The target was an Ig-like C2-type domain of human CD166, a cell adhesion protein. The binding site consisted mainly of β-strands and their adjoining loops, offering both backbone hydrogen bonds and hydrophobic surface.

Target sequence: PQIKMTKKTDPSGLSKTIICHVEGFPKPAIQWTITGSGSVINQTEESPYINGRYYSKIIISPEENVTLTCTAENQLERTVNSLNVS

Starting binder, a 123-residue nanobody (VHH): DVQLVESGGGLVQPGGSLRLSCAASGRTSSLKTMGWFRQAPGKEREFIGAINLKSGDIFYALSEKGRFTISRDNSKNTLYLQMNSLRPEDTAVYYCAASERDLQIFSKLYDYWGQGTLVTVSS

Folding the sequences together gives this model.
């Protein structure tokens, strides 16, 4: 699968929206892991799977450097990408 | 394998406090994460918070931060959940969970689960 991660700081400056965009067939499962400390504000497990693509969105408030790792895996292969936020 | 046993649930009045415990035994050296979830009747399991057993880093659901605190004892075989300012909507079965992976917030990614301990918040 292919993974593209994007991030956006919310207007308040206190929270970050992280999106893991995944493309692949069969539908890859998206998994999130975290290192660092903080809070989860909002979690979106996934969008609809359309044309071999979907995403998962997570909103966090980091208290220190946080690394978010997105893993996309189907029965054939596994792909990992990470993004640092503070 | 890993066994998790929760205790400390019970009936408490609104505004009260309760401390839950989760004792871990068995092959615990492979664990990286322990956490707390809860499930009210008719709802999905809800993430409360989790700790990375190596680093001590903690992640909370924001709605519970400030009221609920995760800690562990010096042996690191017991995880605690201190719950303050309890409300009727906190009524649920509380589950301890553990994983060999880094911290995650989704219940499906946890490998080991306790049987749960019931917390009822009512007058």
């Amino acid at each position: 699968p292919q993974i593209k991660m994007t991030k956006k700081t919310d207007p308040s400056g206190l929270s970050k929206t992280i999106i893991c965009h995944v493309e692949g067939f069969p539908k890859p499962a998206i998994q999130w892991t975290i290192t660092g400390s903080g809070s989860v504000i909002n979690q979106t497990e996934e969008s609809p799977y359309i044309n071999g693509r979907y995403y998962s969105k997570i909103i966090i408030s980091p208290e220190e450097n946080v690394t978010l790792t997105c893993t996309a895996e189907n029965q054939l292969e596994r792909t990992v990408n990470s993004l640092n936020v503070s | 394998d890993v066994q998790l046993v929760e205790s400390g649930g019970g009936l408490v009045q609104p505004g009260g406090s309760l401390r839950l415990s989760c004792a871990a035994s068995g092959r615990t050296s492979s664990l990286k994460t322990m956490g707390w979830f809860r499930q009210a009747p008719g709802k999905e399991r809800e993430f409360i918070g989790a700790i990375n057993l190596k680093s001590g880093d903690i992640f909370y659901a924001l709605s519970e931060k400030g009221r609920f605190t995760i800690s562990r004892d010096n042996s690191k075989n017991t995880l605690y959940l201190q719950m303050n300012s309890l409300r009727p909507e906190d009524t649920a079965v509380y589950y301890c969970a553990a994983s060999e992976r880094d911290l995650q917030i989704f219940s499906k990614l946890y490998d080991y689960w306790g049987q749960g301990t019931l917390v009822t918040v009512s007058s």

All structures and binding effects described here were computed, not measured. Residues are numbered sequentially along each chain rather than by an antibody scheme.

In the starting model, binder I58, Y60 and L62 paired their backbone with that of target G38 and V40, while CDR3 lay against target Q31 to I34. Each trial modified the parent, meaning the best binder so far.

## Trial 1: positions 58 and 59

Once I to T at position 58 and F to Y at position 59 were introduced, the predicted interaction weakened sharply. In the parent's CDR2, I58 had bonded through its backbone to target S37 and G38, and F59 had nestled among target I34, G36 to V40, I60 and V66. The variant could not be placed reliably, and the two effects could not be separated.

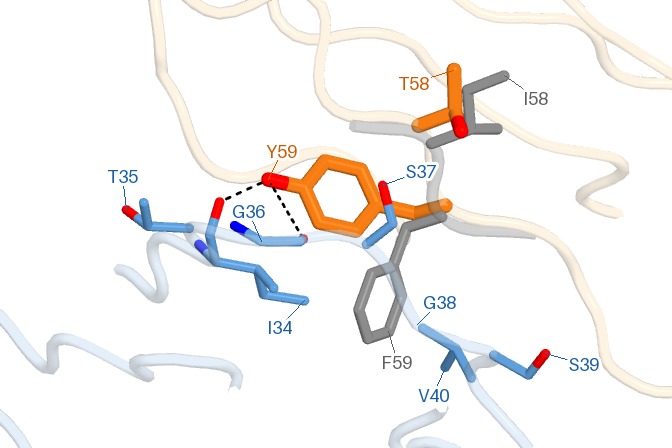
Replacements I58 to T and F59 to Y near target I34 to V40, with old side chains gray, new ones orange and target residues blue. Throughout, dashed lines are the polar contacts of just the one model drawn; the text counts only contacts that most of the models share.

## Trial 2: position 101

R to V at position 101 yielded a binder predicted to grip about as firmly as the parent, which was retained. In CDR3, R101 had hydrogen-bonded to target Q31, whereas valine made no lasting contact. That bond apparently brought little net benefit.

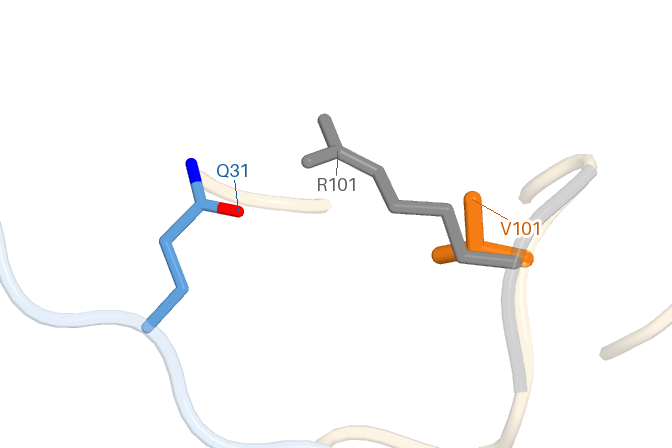
Replacement R101 to V beside target Q31.

## Trial 3: position 105

Modelled with the target, the variant with I to W at position 105 was seemingly a much weaker binder. The CDR3 isoleucine had rested against target V40 and target I58. Tryptophan gave no dependable complex, perhaps because its rings needed more room.

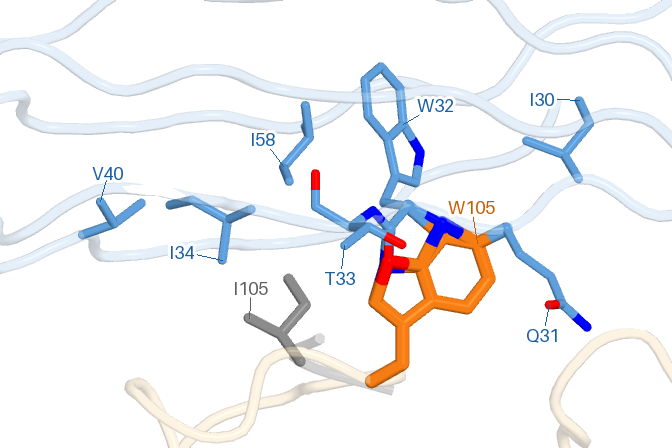
Replacement I105 to W among target I30 to I34, V40 and I58.

## Trial 4: position 59

Once F to E at position 59 was introduced, predicted binding fell steeply. The binder's placement became uncertain, plausibly because glutamate brought a charge to the hydrophobic patch that phenylalanine had covered.

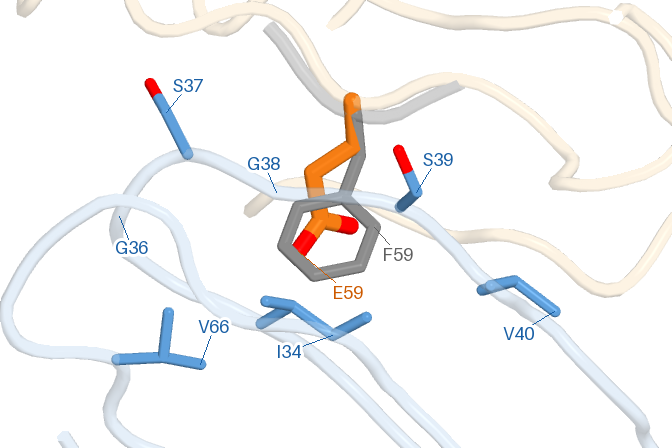
Replacement F59 to E, overlaid on the parent's pose, near target I34, V40 and V66.

## Trial 5: positions 59 and 106

F to Y at position 59 with F to Q at position 106 yielded a binder expected to hold far less firmly. The parent's F59 had covered the patch around target V40, and F106 in CDR3 had leaned on target W32. No reliable complex emerged to show which replacement mattered.

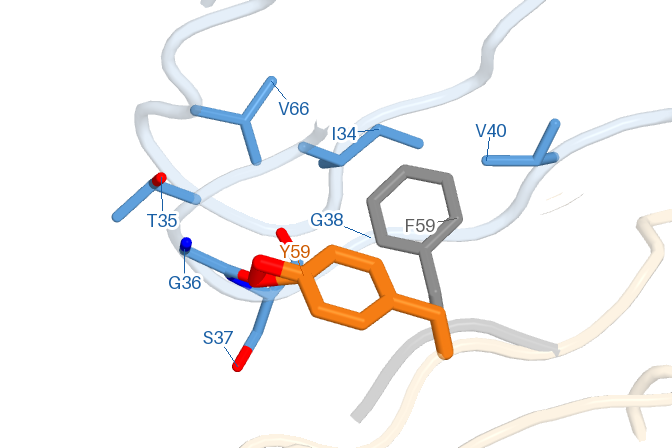
Replacement F59 to Y near target I34 to G38, V40 and V66.

## Trial 6: position 59

The variant with only F to Y at position 59 appeared much weaker when modelled. It had no well-defined binding mode, so the added hydroxyl alone could account for the losses in trials 1 and 5. The phenylalanine site probably lacked room for a polar group at the ring's tip.

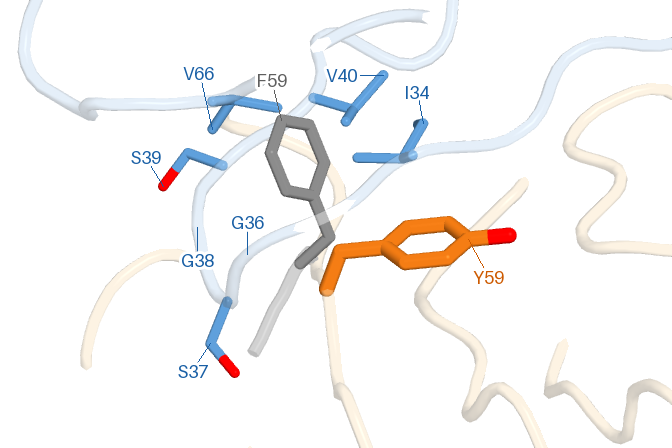
Replacement F59 to Y beside target I34, G36 to V40 and V66.

## Trial 7: positions 106 and 109

Once F to Q at position 106 and L to Y at position 109 were introduced, the predicted interaction strengthened, and this variant became the parent. Where F106 had leaned on target W32, Q106 hydrogen-bonded to the backbone of target I30 and W32. Y109, also in CDR3, kept leucine's contact with target Q31 and added a bond to the target I30 backbone. Elsewhere, binder F47 gained contact with target N42, and binder I105 with target T44.

The polar side chains probably satisfied exposed backbone groups on this strand, although neither replacement was tested alone.

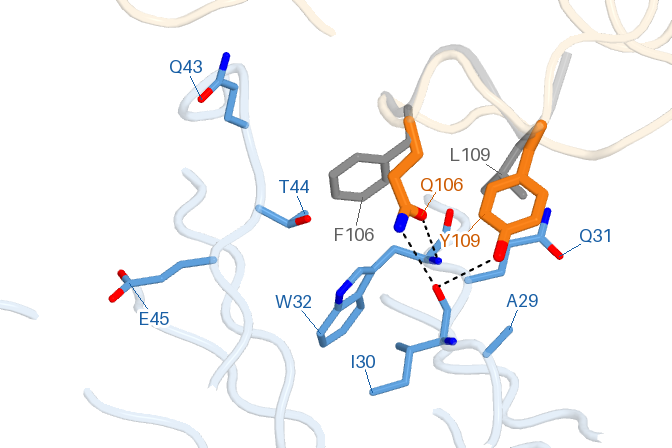
Replacements F106 to Q and L109 to Y near target A29 to W32 and Q43 to E45.

## Trial 8: position 59

F to Y at position 59 yielded a binder predicted to grip far less firmly than the new parent. Tyrosine bonded to the backbone of target T35 and G36 but gave up phenylalanine's contacts with target S39, V40, I60 and V66. A bond from the binder F47 backbone to target N42 also disappeared. The new bonds apparently could not repay the lost hydrophobic packing.

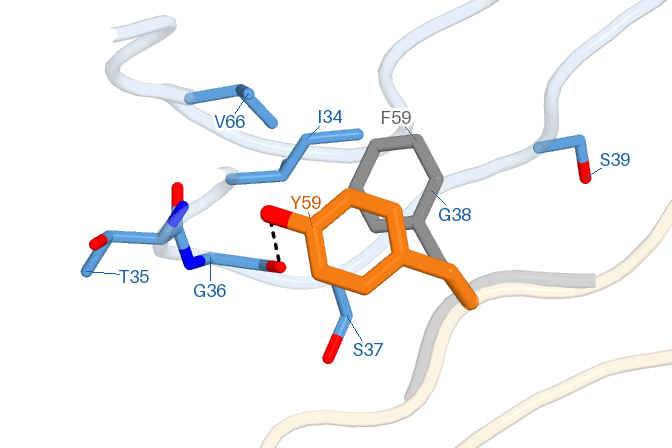
Replacement F59 to Y against target I34 to S39 and V66.

## Trial 9: positions 59 and 103

The modelled variant with F to Y at position 59 and L to A at position 103 seemed a much weaker binder. In CDR3, L103 had met target I34 through both packing and backbone pairing. No trustworthy complex remained, but tyrosine alone had already been costly, leaving alanine's effect unknown.

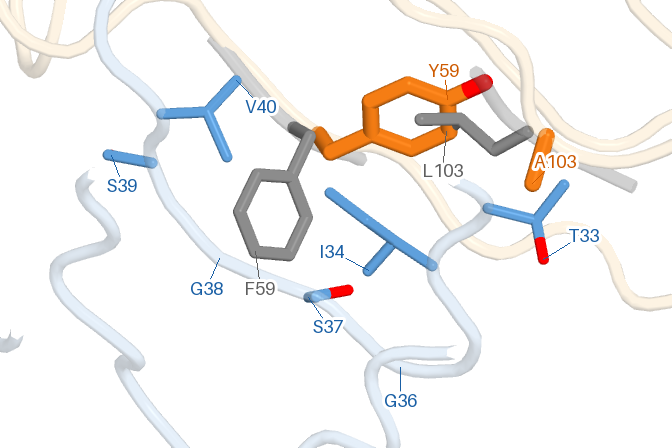
Replacements F59 to Y and L103 to A near target T33, I34 and G36 to V40.

## Trial 10: position 105

Once I to K at position 105 was introduced, the computed interaction weakened greatly. Isoleucine had fitted against target V40, T44 and I58, whereas the lysine variant could not be positioned reliably. Together with the tryptophan result, this suggested a need for a compact, nonpolar side chain.

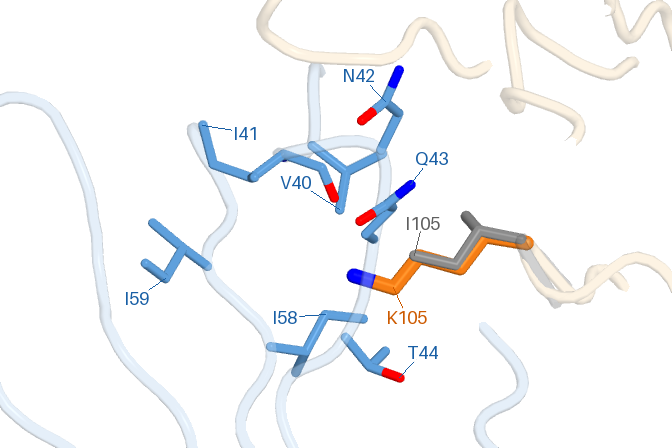
Replacement I105 to K, overlaid on the parent's pose, near target V40 to T44 and target I58.

## Trial 11: positions 103 and 109

L to Y at position 103 with Y to K at position 109 yielded a far looser predicted grip. The parent's L103 had engaged target I34, and its Y109 had engaged target I30 and Q31. With no credible arrangement for the variant, the loss could not be assigned to either site.

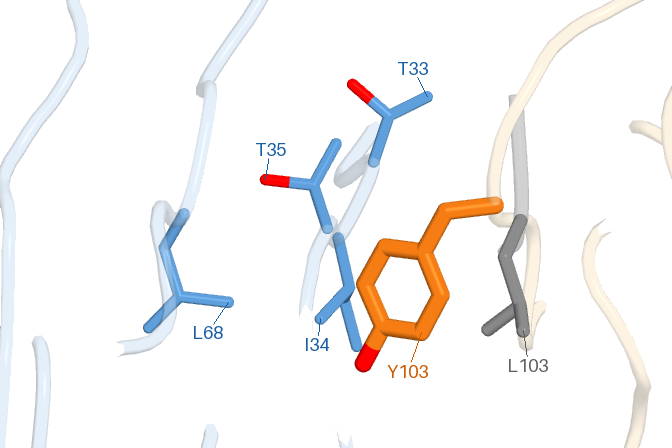
Replacement L103 to Y, overlaid on the parent's pose, near target T33 to T35 and L68.

## Trial 12: positions 103 and 109

The variant with L to Y at position 103 and Y to R at position 109 appeared far weaker when modelled. Its contacts around target I30 and I34 could not be established. Arginine in place of lysine thus offered no rescue while position 103 held tyrosine.

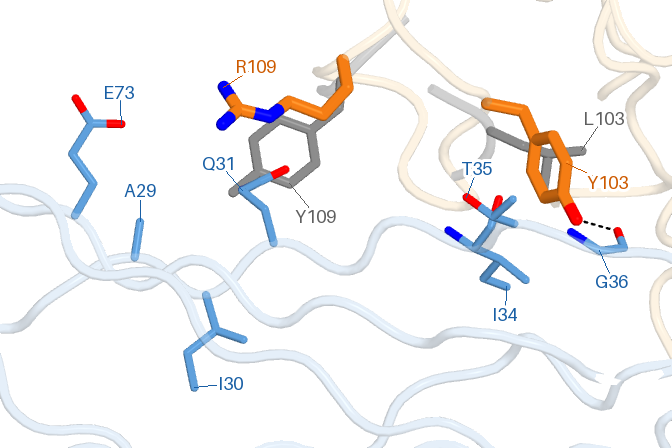
Replacements L103 to Y and Y109 to R near target A29 to Q31, I34 to G36 and E73.

## Trial 13: position 103

Once L to Y at position 103 was introduced alone, predicted binding dropped sharply. The complex was again poorly defined, possibly because the larger ring disturbed backbone pairing with target I34. This replacement sufficed to explain trials 11 and 12, which therefore said little about position 109.

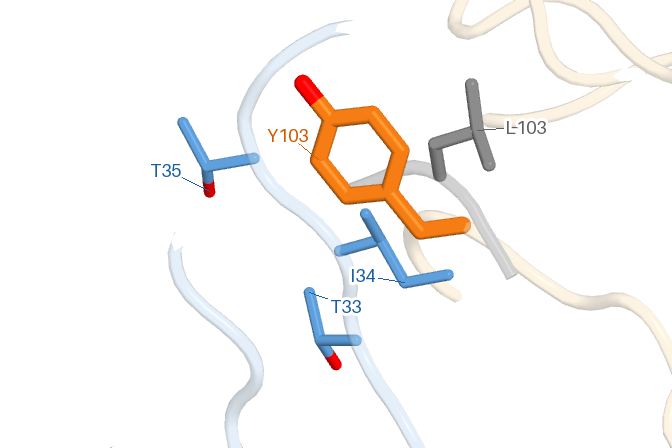
Replacement L103 to Y beside target T33, I34 and T35.

## Trial 14: position 103

L to K at position 103 yielded a binder expected to hold much less firmly. No dependable placement was found. Lysine, like tyrosine, is longer and more polar than leucine, and probably made a poor partner for target I34.

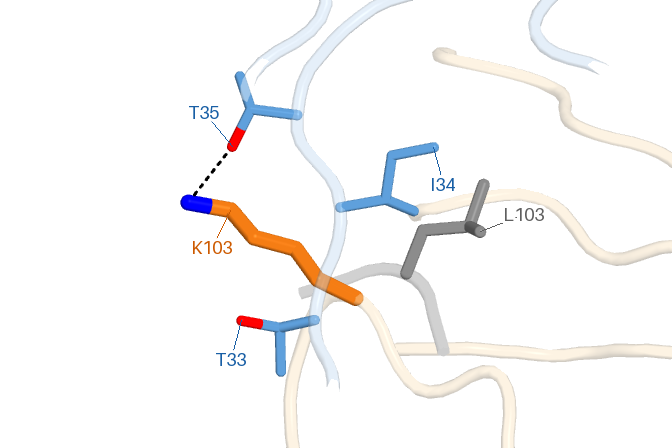
Replacement L103 to K beside target T33, I34 and T35.

## Trial 15: positions 103 and 109

The modelled variant with L to K at position 103 and Y to L at position 109 was seemingly a much weaker binder. Its geometry was unresolved. Leucine lacked the hydroxyl that had bonded to the target I30 backbone, but lysine alone had already caused a large loss.

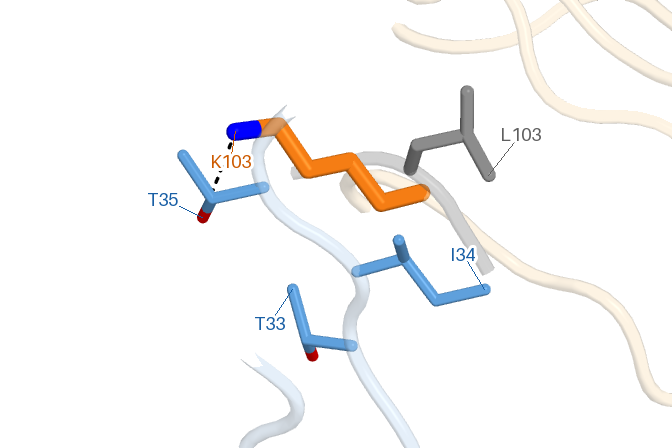
Replacement L103 to K near target T33 to T35.

## Trial 16: position 101

Once R to S at position 101 was introduced, the predicted interaction strengthened, and the variant became the parent. Serine only grazed target Q31, to which arginine had hydrogen-bonded. Bonds from the binder F47 backbone to target N42, and from binder D57 to the target G36 backbone, were also lost. These contacts did not explain the gain. A small polar residue may have suited the loop, since valine had brought no benefit, albeit in an earlier parent.

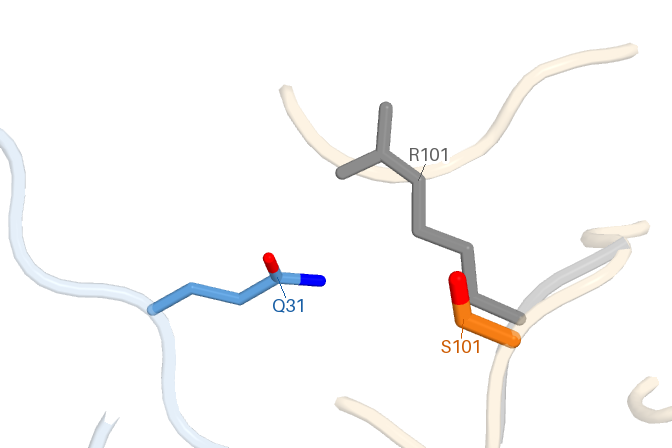
Replacement R101 to S beside target Q31.

## Trial 17: positions 58 and 59

I to R at position 58 with F to S at position 59 yielded a binder predicted to grip less firmly than the parent. R58 preserved the backbone bonds to target S37 and G38. S59 bonded to the target G38 backbone but lost phenylalanine's broad packing, the likelier cause of the decline, though it was not tested alone. Binder D57 also shifted its hydrogen bond from target S37 to the target G36 backbone.

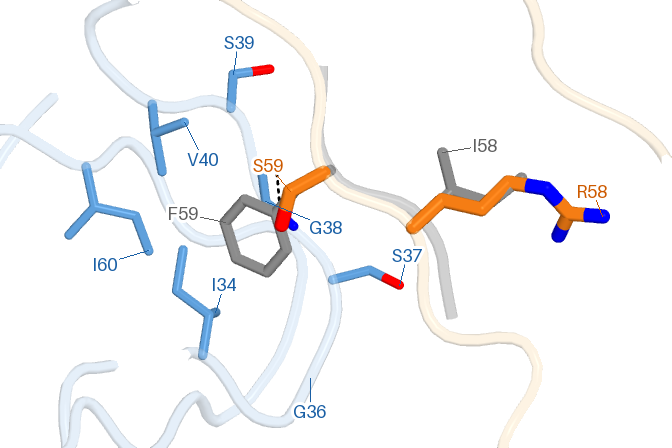
Replacements I58 to R and F59 to S near target I34, G36 to V40 and I60.

## Overall result

The best design came from trial 16 and carried R to S at position 101, F to Q at position 106 and L to Y at position 109. Its predicted binding was far stronger than that of the start, and its interface was modelled with confidence.

Final sequence: DVQLVESGGGLVQPGGSLRLSCAASGRTSSLKTMGWFRQAPGKEREFIGAINLKSGDIFYALSEKGRFTISRDNSKNTLYLQMNSLRPEDTAVYYCAASESDLQIQSKYYDYWGQGTLVTVSS

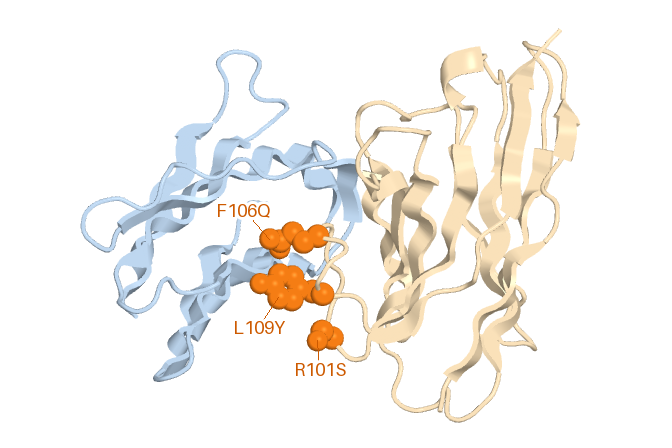
The whole final complex, with the target pale blue, the binder pale orange and side chains that differ from the start as orange spheres.

The predictions favored a binder that paired its backbone with target G38 and V40 through positions 58, 60 and 62, and with target I34 through position 103. Hydrophobic packing rested on binder F59, L103 and I105. Near target I30 to W32, the preferred combination was binder Q106 and Y109, whose side chains could bond to the target backbone. At position 101, small, polar serine was favored over arginine.

The predictions disfavored tyrosine, glutamate and probably serine at position 59, tyrosine or lysine at 103, and tryptophan or lysine at 105. At these positions, they favored closely fitting nonpolar side chains without added bulk or charge.